Fitting a Minibinder to a MutT-like Protein

How does a small protein hold on to a surface where acids, bases and greasy side chains lie close together? This site on a MutT-like protein mixes glutamates, aspartate and arginines with leucine, isoleucine and valine, so a binder must cover nonpolar patches without stranding the charges beside them.

The target sequence: MLLYMSQPQEATSPPLHSVSVAGVVVREDGRLLAIRRADNGTWELPGGVLELDETPETGVAREVWEETGIRVEVDELTGVYKNTTRGIVALVFRCKPSGGVERTSSESTAVSWLTPDEVSERMAEVYAIRLLDALDGAGPHVRSHDGKHLIPAG

The starting binder, 90 residues long: MLRPPRWSDFTDAEKDVIADALLDPRRHPDYQAHQVAKALGMSLNEKRRFYPLMINLHAALRGLPSEDADDPDYQQDTRDFAAFLRRRAR

Folding the sequences together gives this model.
Amino acid sequence: MLLYMSQPQEATSPPLHSVSVAGVVVREDGRLLAIRRADNGTWELPGGVLELDETPETGVAREVWEETGIRVEVDELTGVYKNTTRGIVALVFRCKPSGGVERTSSESTAVSWLTPDEVSERMAEVYAIRLLDALDGAGPHVRSHDGKHLIPAG
Amino acid sequence: MLRPPRWSDFTDAEKDVIADALLDPRRHPDYQAHQVAKALGMSLNEKRRFYPLMINLHAALRGLPSEDADDPDYQQDTRDFAAFLRRRAR
């Protein structure tokens, strides 16, 4: 592979996972911070890959700031969500806004504050559940999915 | 509507950044993609369109299956990437 992308002997290292972090940012009026993908119009919560040199809370605050312009206080872990297809473990924290101004929307990305009902209507179930989990006081929740559908725990 | 980038869309300097990330066998491809997108200053939407290319090049480099294996664009991108790596190794 290197010359045609052929490999030397495949490494015997452990399976790789990636950790991601995301914030459920709850405004005083109960609305939830969301971003809309320009490529397919879907709504998601702000988040992304946790860097090796970050704590989870620092990573959440960074991702929310970079994606939305909102500064947050990070509260507590409200759920862990594993994408079994991609090998991604997402750590999701409830947050509250502490400053900043929503980034001006462009045809590429929109930032908005959605009600819980709008979250349920506009987001795919595997993502919407993460915002709702942060509101129910019963956490932290542990859930798995294959990228489209929740996988029953057992 | 912007299209997902192809390998040929990148400059040689950008291709070097991509190749360096892909050649690190200790990183998950989502992490590799994240690092490259950050290094190249991609917007959020550029990142999201870019990630499939990184996943596919990662898979090709490691002999892993890909859902896109029959796509001519995938085949050409991986061929061009391999040629780039051969030139770099000189």

All structures and outcomes here come from computation, not experiment. Each step makes two swaps in the binder and is compared with the working design, the best so far.

1. Are tryptophan in place of Arg48 and arginine in place of Ile55 likely to make the binder stickier? Yes, likely stickier, and both enter the working design. In the binder's third helix, Arg48 pairs with target Glu44 but crowds the like charge of target Arg37. Tryptophan gives up the salt bridge and lies against target Ile35, Arg37 and Thr109, plausibly trading repulsion for buried surface. The new Arg55 rests on target Arg86 despite their matching charges, while binder Asp30 loses its bridge to that residue.

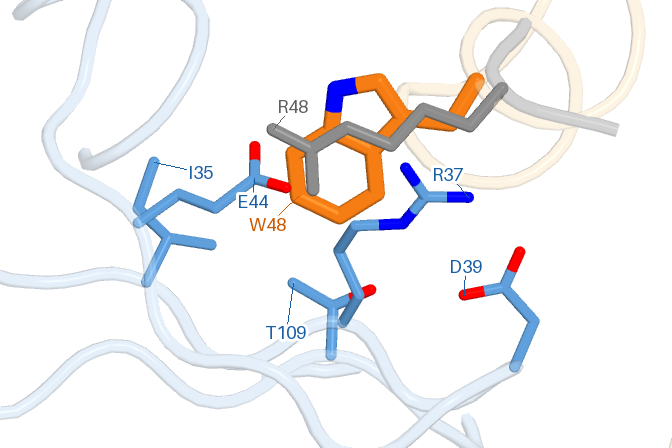
Tryptophan (orange) in place of Arg48 (gray), with target Ile35, Arg37, Glu44 and Thr109 (blue). Each close-up shows one of several predicted models, with close polar atoms joined by dashes; the text follows the consensus of the predictions, so the two can differ.

2. Do valine in place of Asp30 and alanine in place of Lys47 bring stronger binding? No, predicted binding weakens sharply, and no reliable complex emerges. Asp30, in the second helix, only grazes target Ser18, Val49 and Ile88, and Lys47 only grazes target Glu63. Such light contacts do not explain the loss.

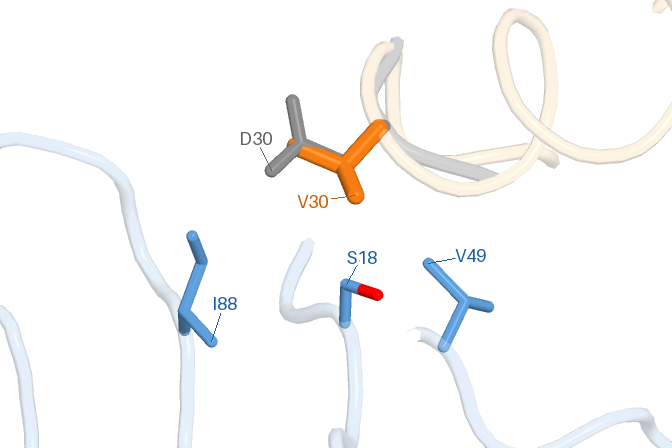
Valine in place of Asp30, overlaid on the earlier pose, with target Ser18, Val49 and Ile88.

3. Might you tell me whether tryptophan in place of Leu44 and phenylalanine in place of Trp48 make a weaker binder? Yes, weaker, by prediction. Leu44 touches target Glu67; tryptophan also reaches target Ile35, Arg36 and Arg37. Phe48 keeps target Arg37 and meets Glu44 but leaves Ile35 and Thr109, and the binder shifts. Two large rings on this helix may be hard to seat together.

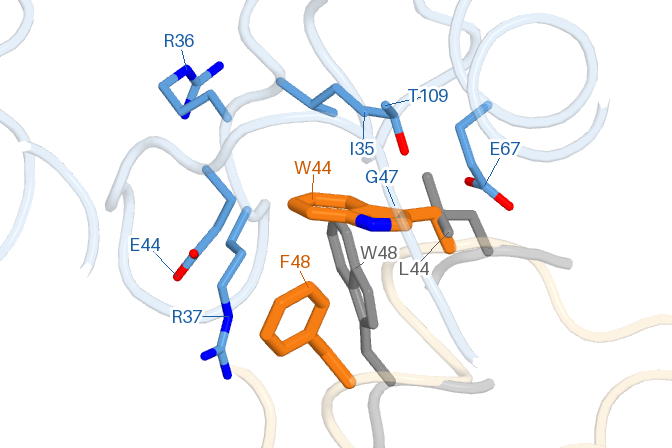
Tryptophan and phenylalanine in place of Leu44 and Trp48, with target Ile35, Arg37, Glu67 and Thr109.

4. Are asparagine in place of His34 and glutamine in place of Arg55 likely to make it stickier? No, likely far less sticky, with no trustworthy pose. His34, in the second helix, lies against target Val49 and hydrogen-bonds to Glu51. A short amide may be unable to do both, but Arg55, which leans on target Arg86, is gone too.

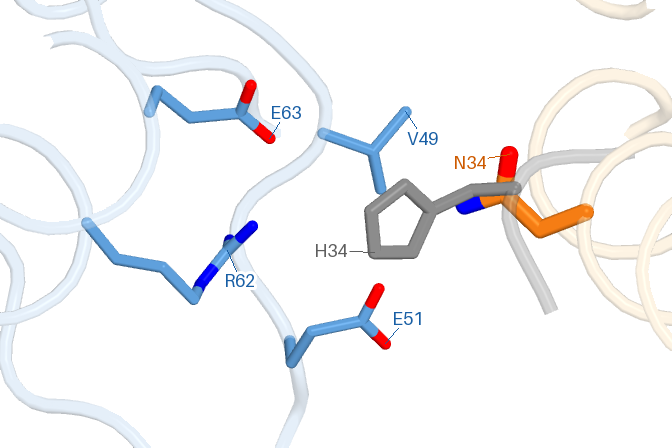
Asparagine in place of His34, with target Val49 and Glu51.

5. Do phenylalanine in place of Tyr31 and arginine in place of the binder's Glu67 strengthen binding? No, computed binding falls steeply, leaving the docking uncertain. Tyr31 covers target Val49, Glu51 and Leu52, and phenylalanine lacks only its hydroxyl. The charge reversal falls in a loop that brushes target Arg86, so repulsion is possible, though neither swap is tested alone.

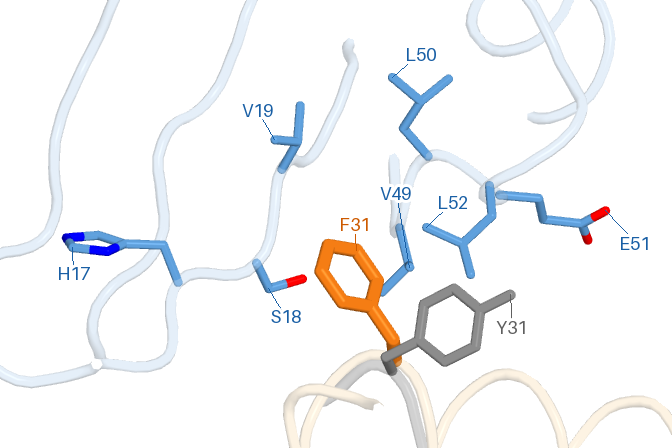
Phenylalanine in place of Tyr31, overlaid on the earlier pose, with target Val49, Glu51 and Leu52.

6. I wonder, do phenylalanine in place of Arg27 and leucine in place of Asn45 make a weaker binder? Not weaker; predicted stronger, in fact, and both are kept. Arg27, in a loop, skims target Leu16 and Leu52, whereas phenylalanine settles on Leu52. Asn45 hardly reaches target Ser108, whereas leucine meets Arg37, Asp39 and Ser108. Both probably bury more surface, since even charged residues offer carbon to rest against.

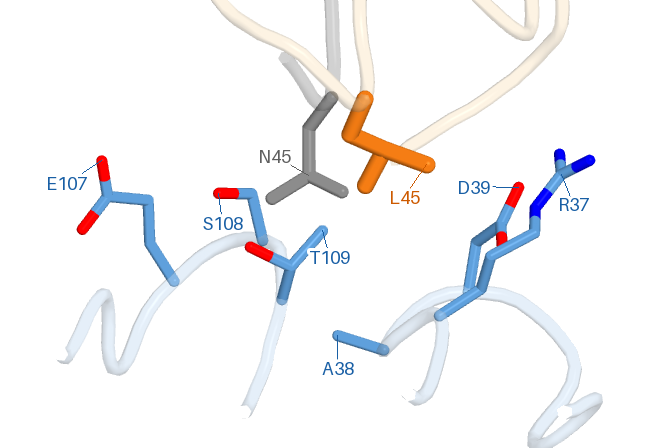
Leucine in place of Asn45, with target Arg37, Asp39 and Ser108.

7. Are leucine in place of Pro5 and threonine in place of Ser43 likely to add stickiness? Yes, likely stickier, and the working design takes both. Position 5 has no lasting target contact either way. Neither does Ser43, but threonine touches and hydrogen-bonds to target Glu107. Meanwhile binder Met1 meets target Asn40, and binder Leu2 forms a backbone hydrogen bond with target Asp39. Removing proline may free this tail, though binder Arg49 loses its salt bridge to target Asp39.

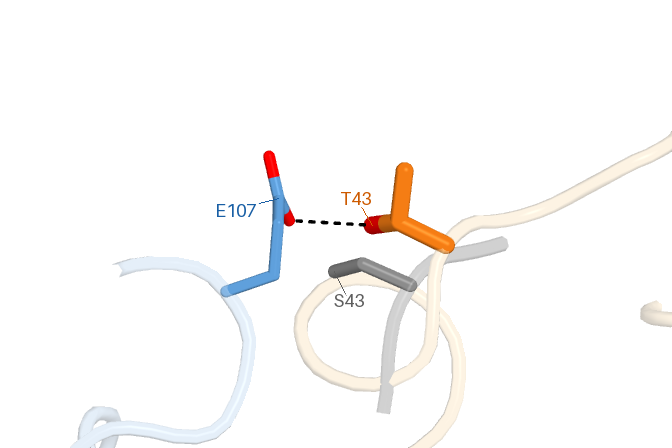
Threonine in place of Ser43, with target Glu107.

8. Do phenylalanine in place of Arg26 and glutamate in place of His34 bring stronger binding? No, modelled binding weakens. Either loop residue at 26 merely skims target Leu16. Glu34 still touches target Val49 but exchanges the hydrogen bond for a negative charge near target Glu51 and Glu63, a likely penalty. Binder Phe27 also leaves target Leu52.

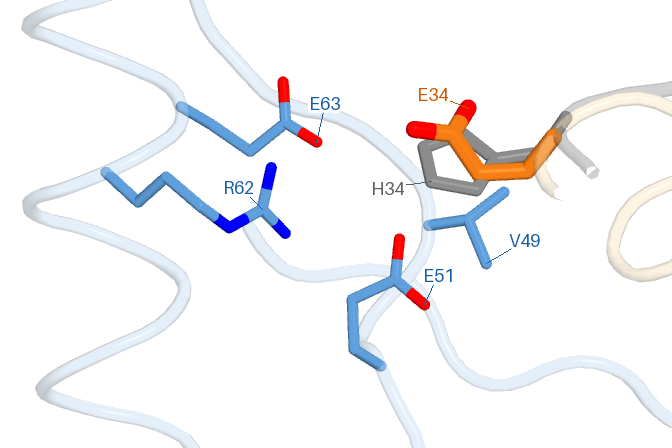
Glutamate in place of His34, with target Val49, Glu51 and Glu63.

9. Could you say whether asparagine in place of both Leu45 and Arg55 makes a weaker binder? Yes, a much weaker one is predicted. Leu45 by now nestles against target Ala38, Asp39 and Glu107, and Arg55 against target Arg86; the asparagines scarcely reach these areas. Binder Asp30 regains its bridge to target Arg86, but binder Glu67 loses its own. Lost packing at both spots probably contributes.

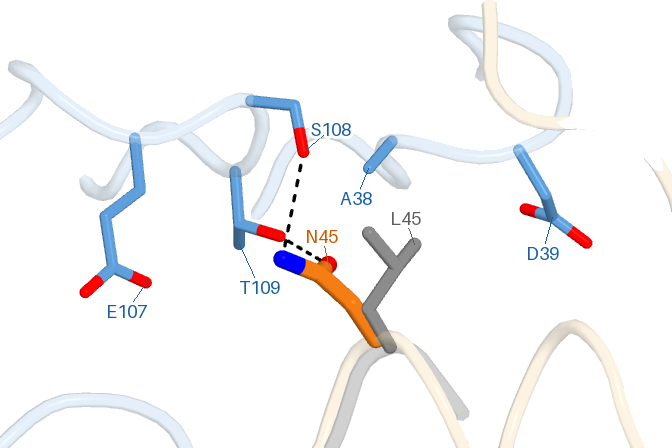
Asparagine in place of Leu45, with target Ala38, Asp39 and Glu107.

10. Are asparagine in place of Leu45 and aspartate in place of the binder's Glu67 likely to make it stickier? No, likely less sticky. Asn45 exchanges leucine's three partners for target Ser108. Aspartate keeps the charge but loses the salt bridge to target Arg86, presumably because it is one carbon shorter. Binder Leu2 also loses its backbone bond.

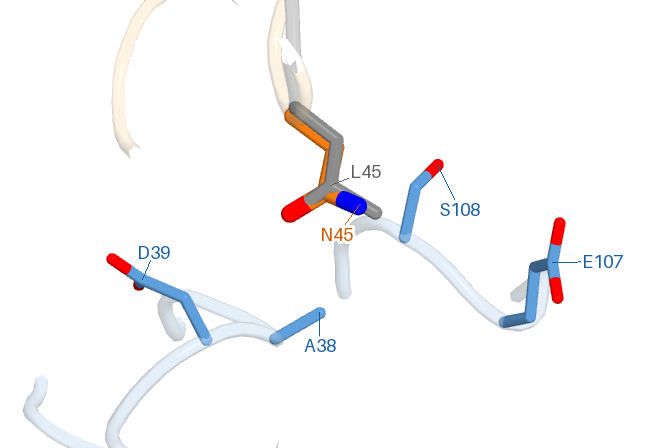
Asparagine in place of Leu45, with target Ala38, Asp39, Glu107 and Ser108.

11. Do arginine in place of Lys38 and tyrosine in place of Arg49 bring stronger binding? No, predicted binding is far weaker. Locally little changes: position 38, in the second helix, still bridges to target Glu51, and 49, in the third, still touches target Asp39. Yet the binder's first two residues release target Asn40 and Asp39, which may account for some of the fall.

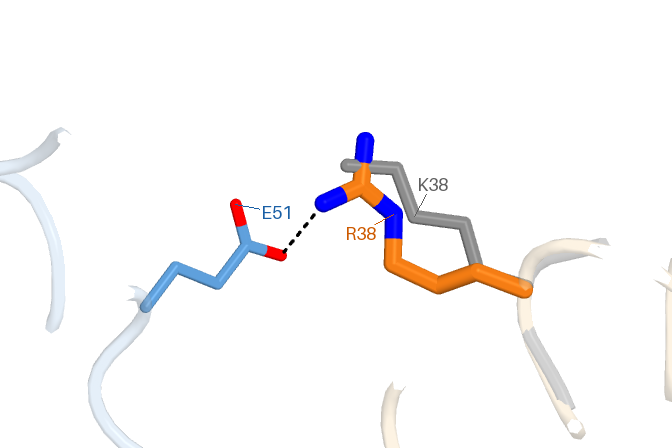
Arginine in place of Lys38, with target Glu51.

12. I was wondering, do isoleucine in place of Leu45 and leucine in place of Lys47 make a weaker binder? Yes, far weaker by computation, with no dependable pose. Isoleucine branches nearer the backbone and may fit poorly against target Ala38, Asp39 and Glu107. But Lys47, faint as its contact with target Glu63 is, also disappears, as in step 2.

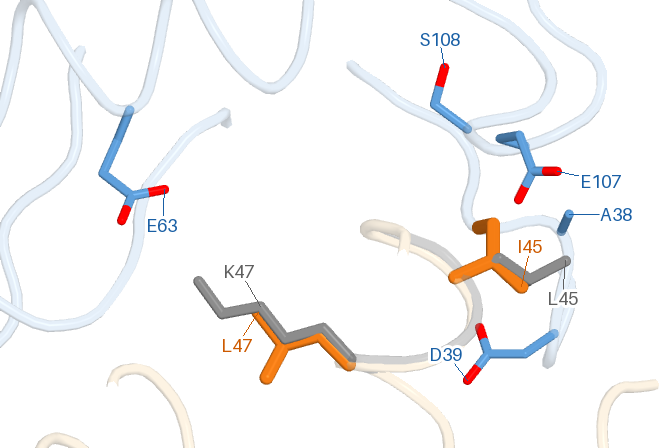
Isoleucine and leucine in place of Leu45 and Lys47, overlaid on the earlier pose, with target Ala38, Asp39, Glu63 and Glu107.

13. Are valine in place of His34 and asparagine in place of Arg55 likely to make it stickier? No, likely less sticky. Valine keeps target Val49 but cannot hydrogen-bond to Glu51. Asn55 replaces arginine's packing on target Arg86 with a hydrogen bond, and binder Asp30 gains one to target Ser18. These apparently do not compensate, especially as binder Phe27 and Tyr31 both leave target Leu52.

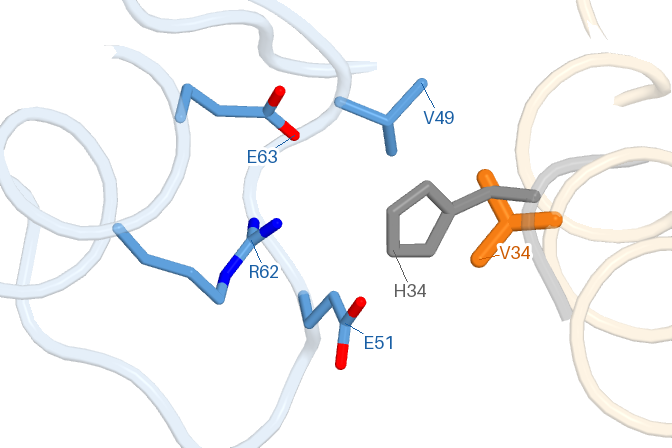
Valine in place of His34, with target Val49 and Glu51.

14. Do phenylalanine in place of Met1 and glutamine in place of Arg90 bring stronger binding? Yes, stronger binding is predicted, and both join the working design. Met1 touches only target Asn40, while the flat ring spreads across Asp39, Asn40 and Gly41. Position 90 stays clear of the target, so the ring is the likelier cause, although a charge is removed too.

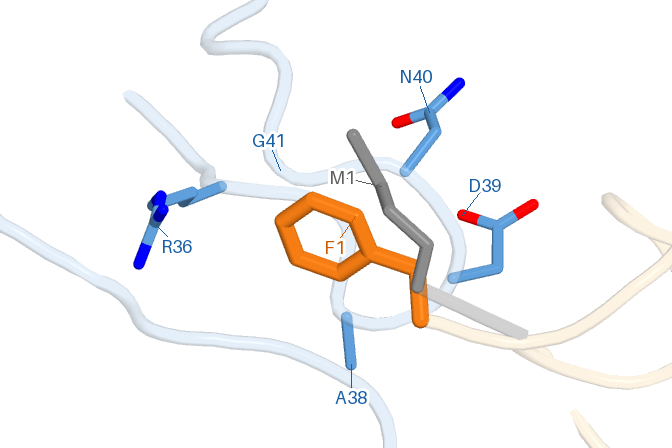
Phenylalanine in place of Met1, with target Asp39, Asn40 and Gly41.

15. Might histidine in place of Lys47 and serine in place of the binder's Glu67 make a weaker binder? Yes, it is expected to be weaker. Histidine loses the faint touch on target Glu63. Glutamate lies against target Thr85 and pairs with Arg86, whereas serine, short and neutral, does neither, which seems the greater loss.

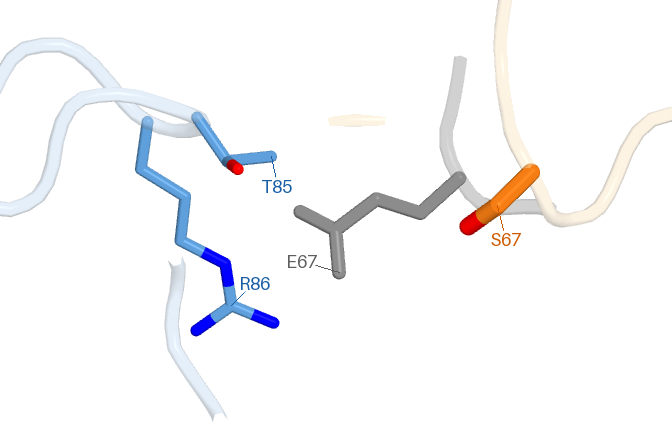
Serine in place of binder Glu67, with target Thr85 and Arg86.

16. Are tyrosine in place of Trp48 and aspartate in place of the binder's Glu67 likely to make it stickier? No, likely less sticky. Tyrosine keeps target Arg37 and Thr109 but misses Ile35, as phenylalanine does in step 3. Aspartate again falls short of target Arg86 and also leaves Thr85. Reach may matter at both positions.

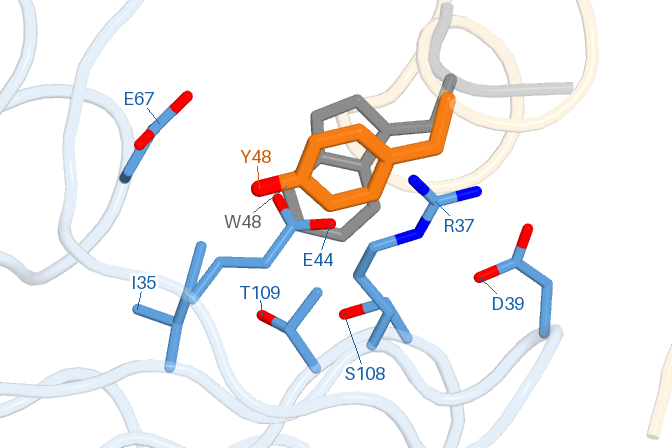
Tyrosine in place of Trp48, with target Ile35, Arg37 and Thr109.

The best design overall comes from step 14 and also carries the swaps of steps 1, 6 and 7. It is predicted to bind far better than the start, with a confidently modelled interface, although Phe27 and Thr43 no longer figure among its main contacts.

Its sequence: FLRPLRWSDFTDAEKDVIADALLDPRFHPDYQAHQVAKALGMTLLEKWRFYPLMRNLHAALRGLPSEDADDPDYQQDTRDFAAFLRRRAQ

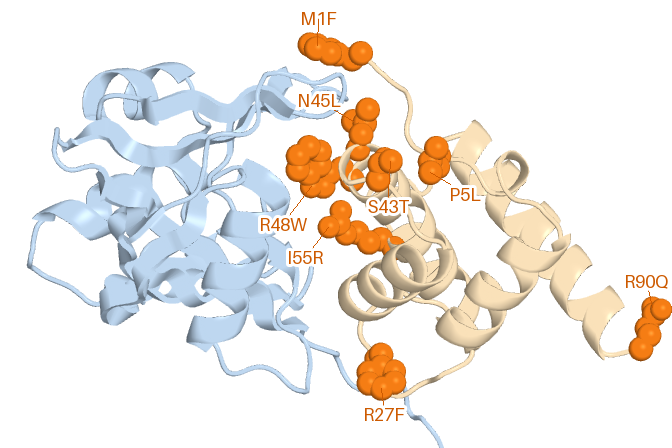
The final complex, with the target pale blue, the binder pale orange and side chains that differ from the start as orange spheres.

So what does this target want? Remembering that every swap comes with a partner, the predictions favor tryptophan at binder position 48 to span target Ile35, Arg37 and Thr109, leucine at 45 against the target's Ala38, Asp39 and Glu107, and an aromatic residue at 1, with Leu2 bonded to the backbone of target Asp39. They favor keeping binder His34 and Lys38 at target Glu51, Tyr31 on target Leu52, and both the long Glu67 and, despite its charge, Arg55 at target Arg86. Binder His28, never swapped, holds target Leu16, His17 and Ser18.

They disfavor smaller rings at binder position 48, asparagine or isoleucine at 45, an acid at 34, and shorter side chains at 55 or 67. They also advise care with binder Asp30, Lys47 and Arg49, whose contacts look modest but whose replacement always accompanies weaker predicted binding.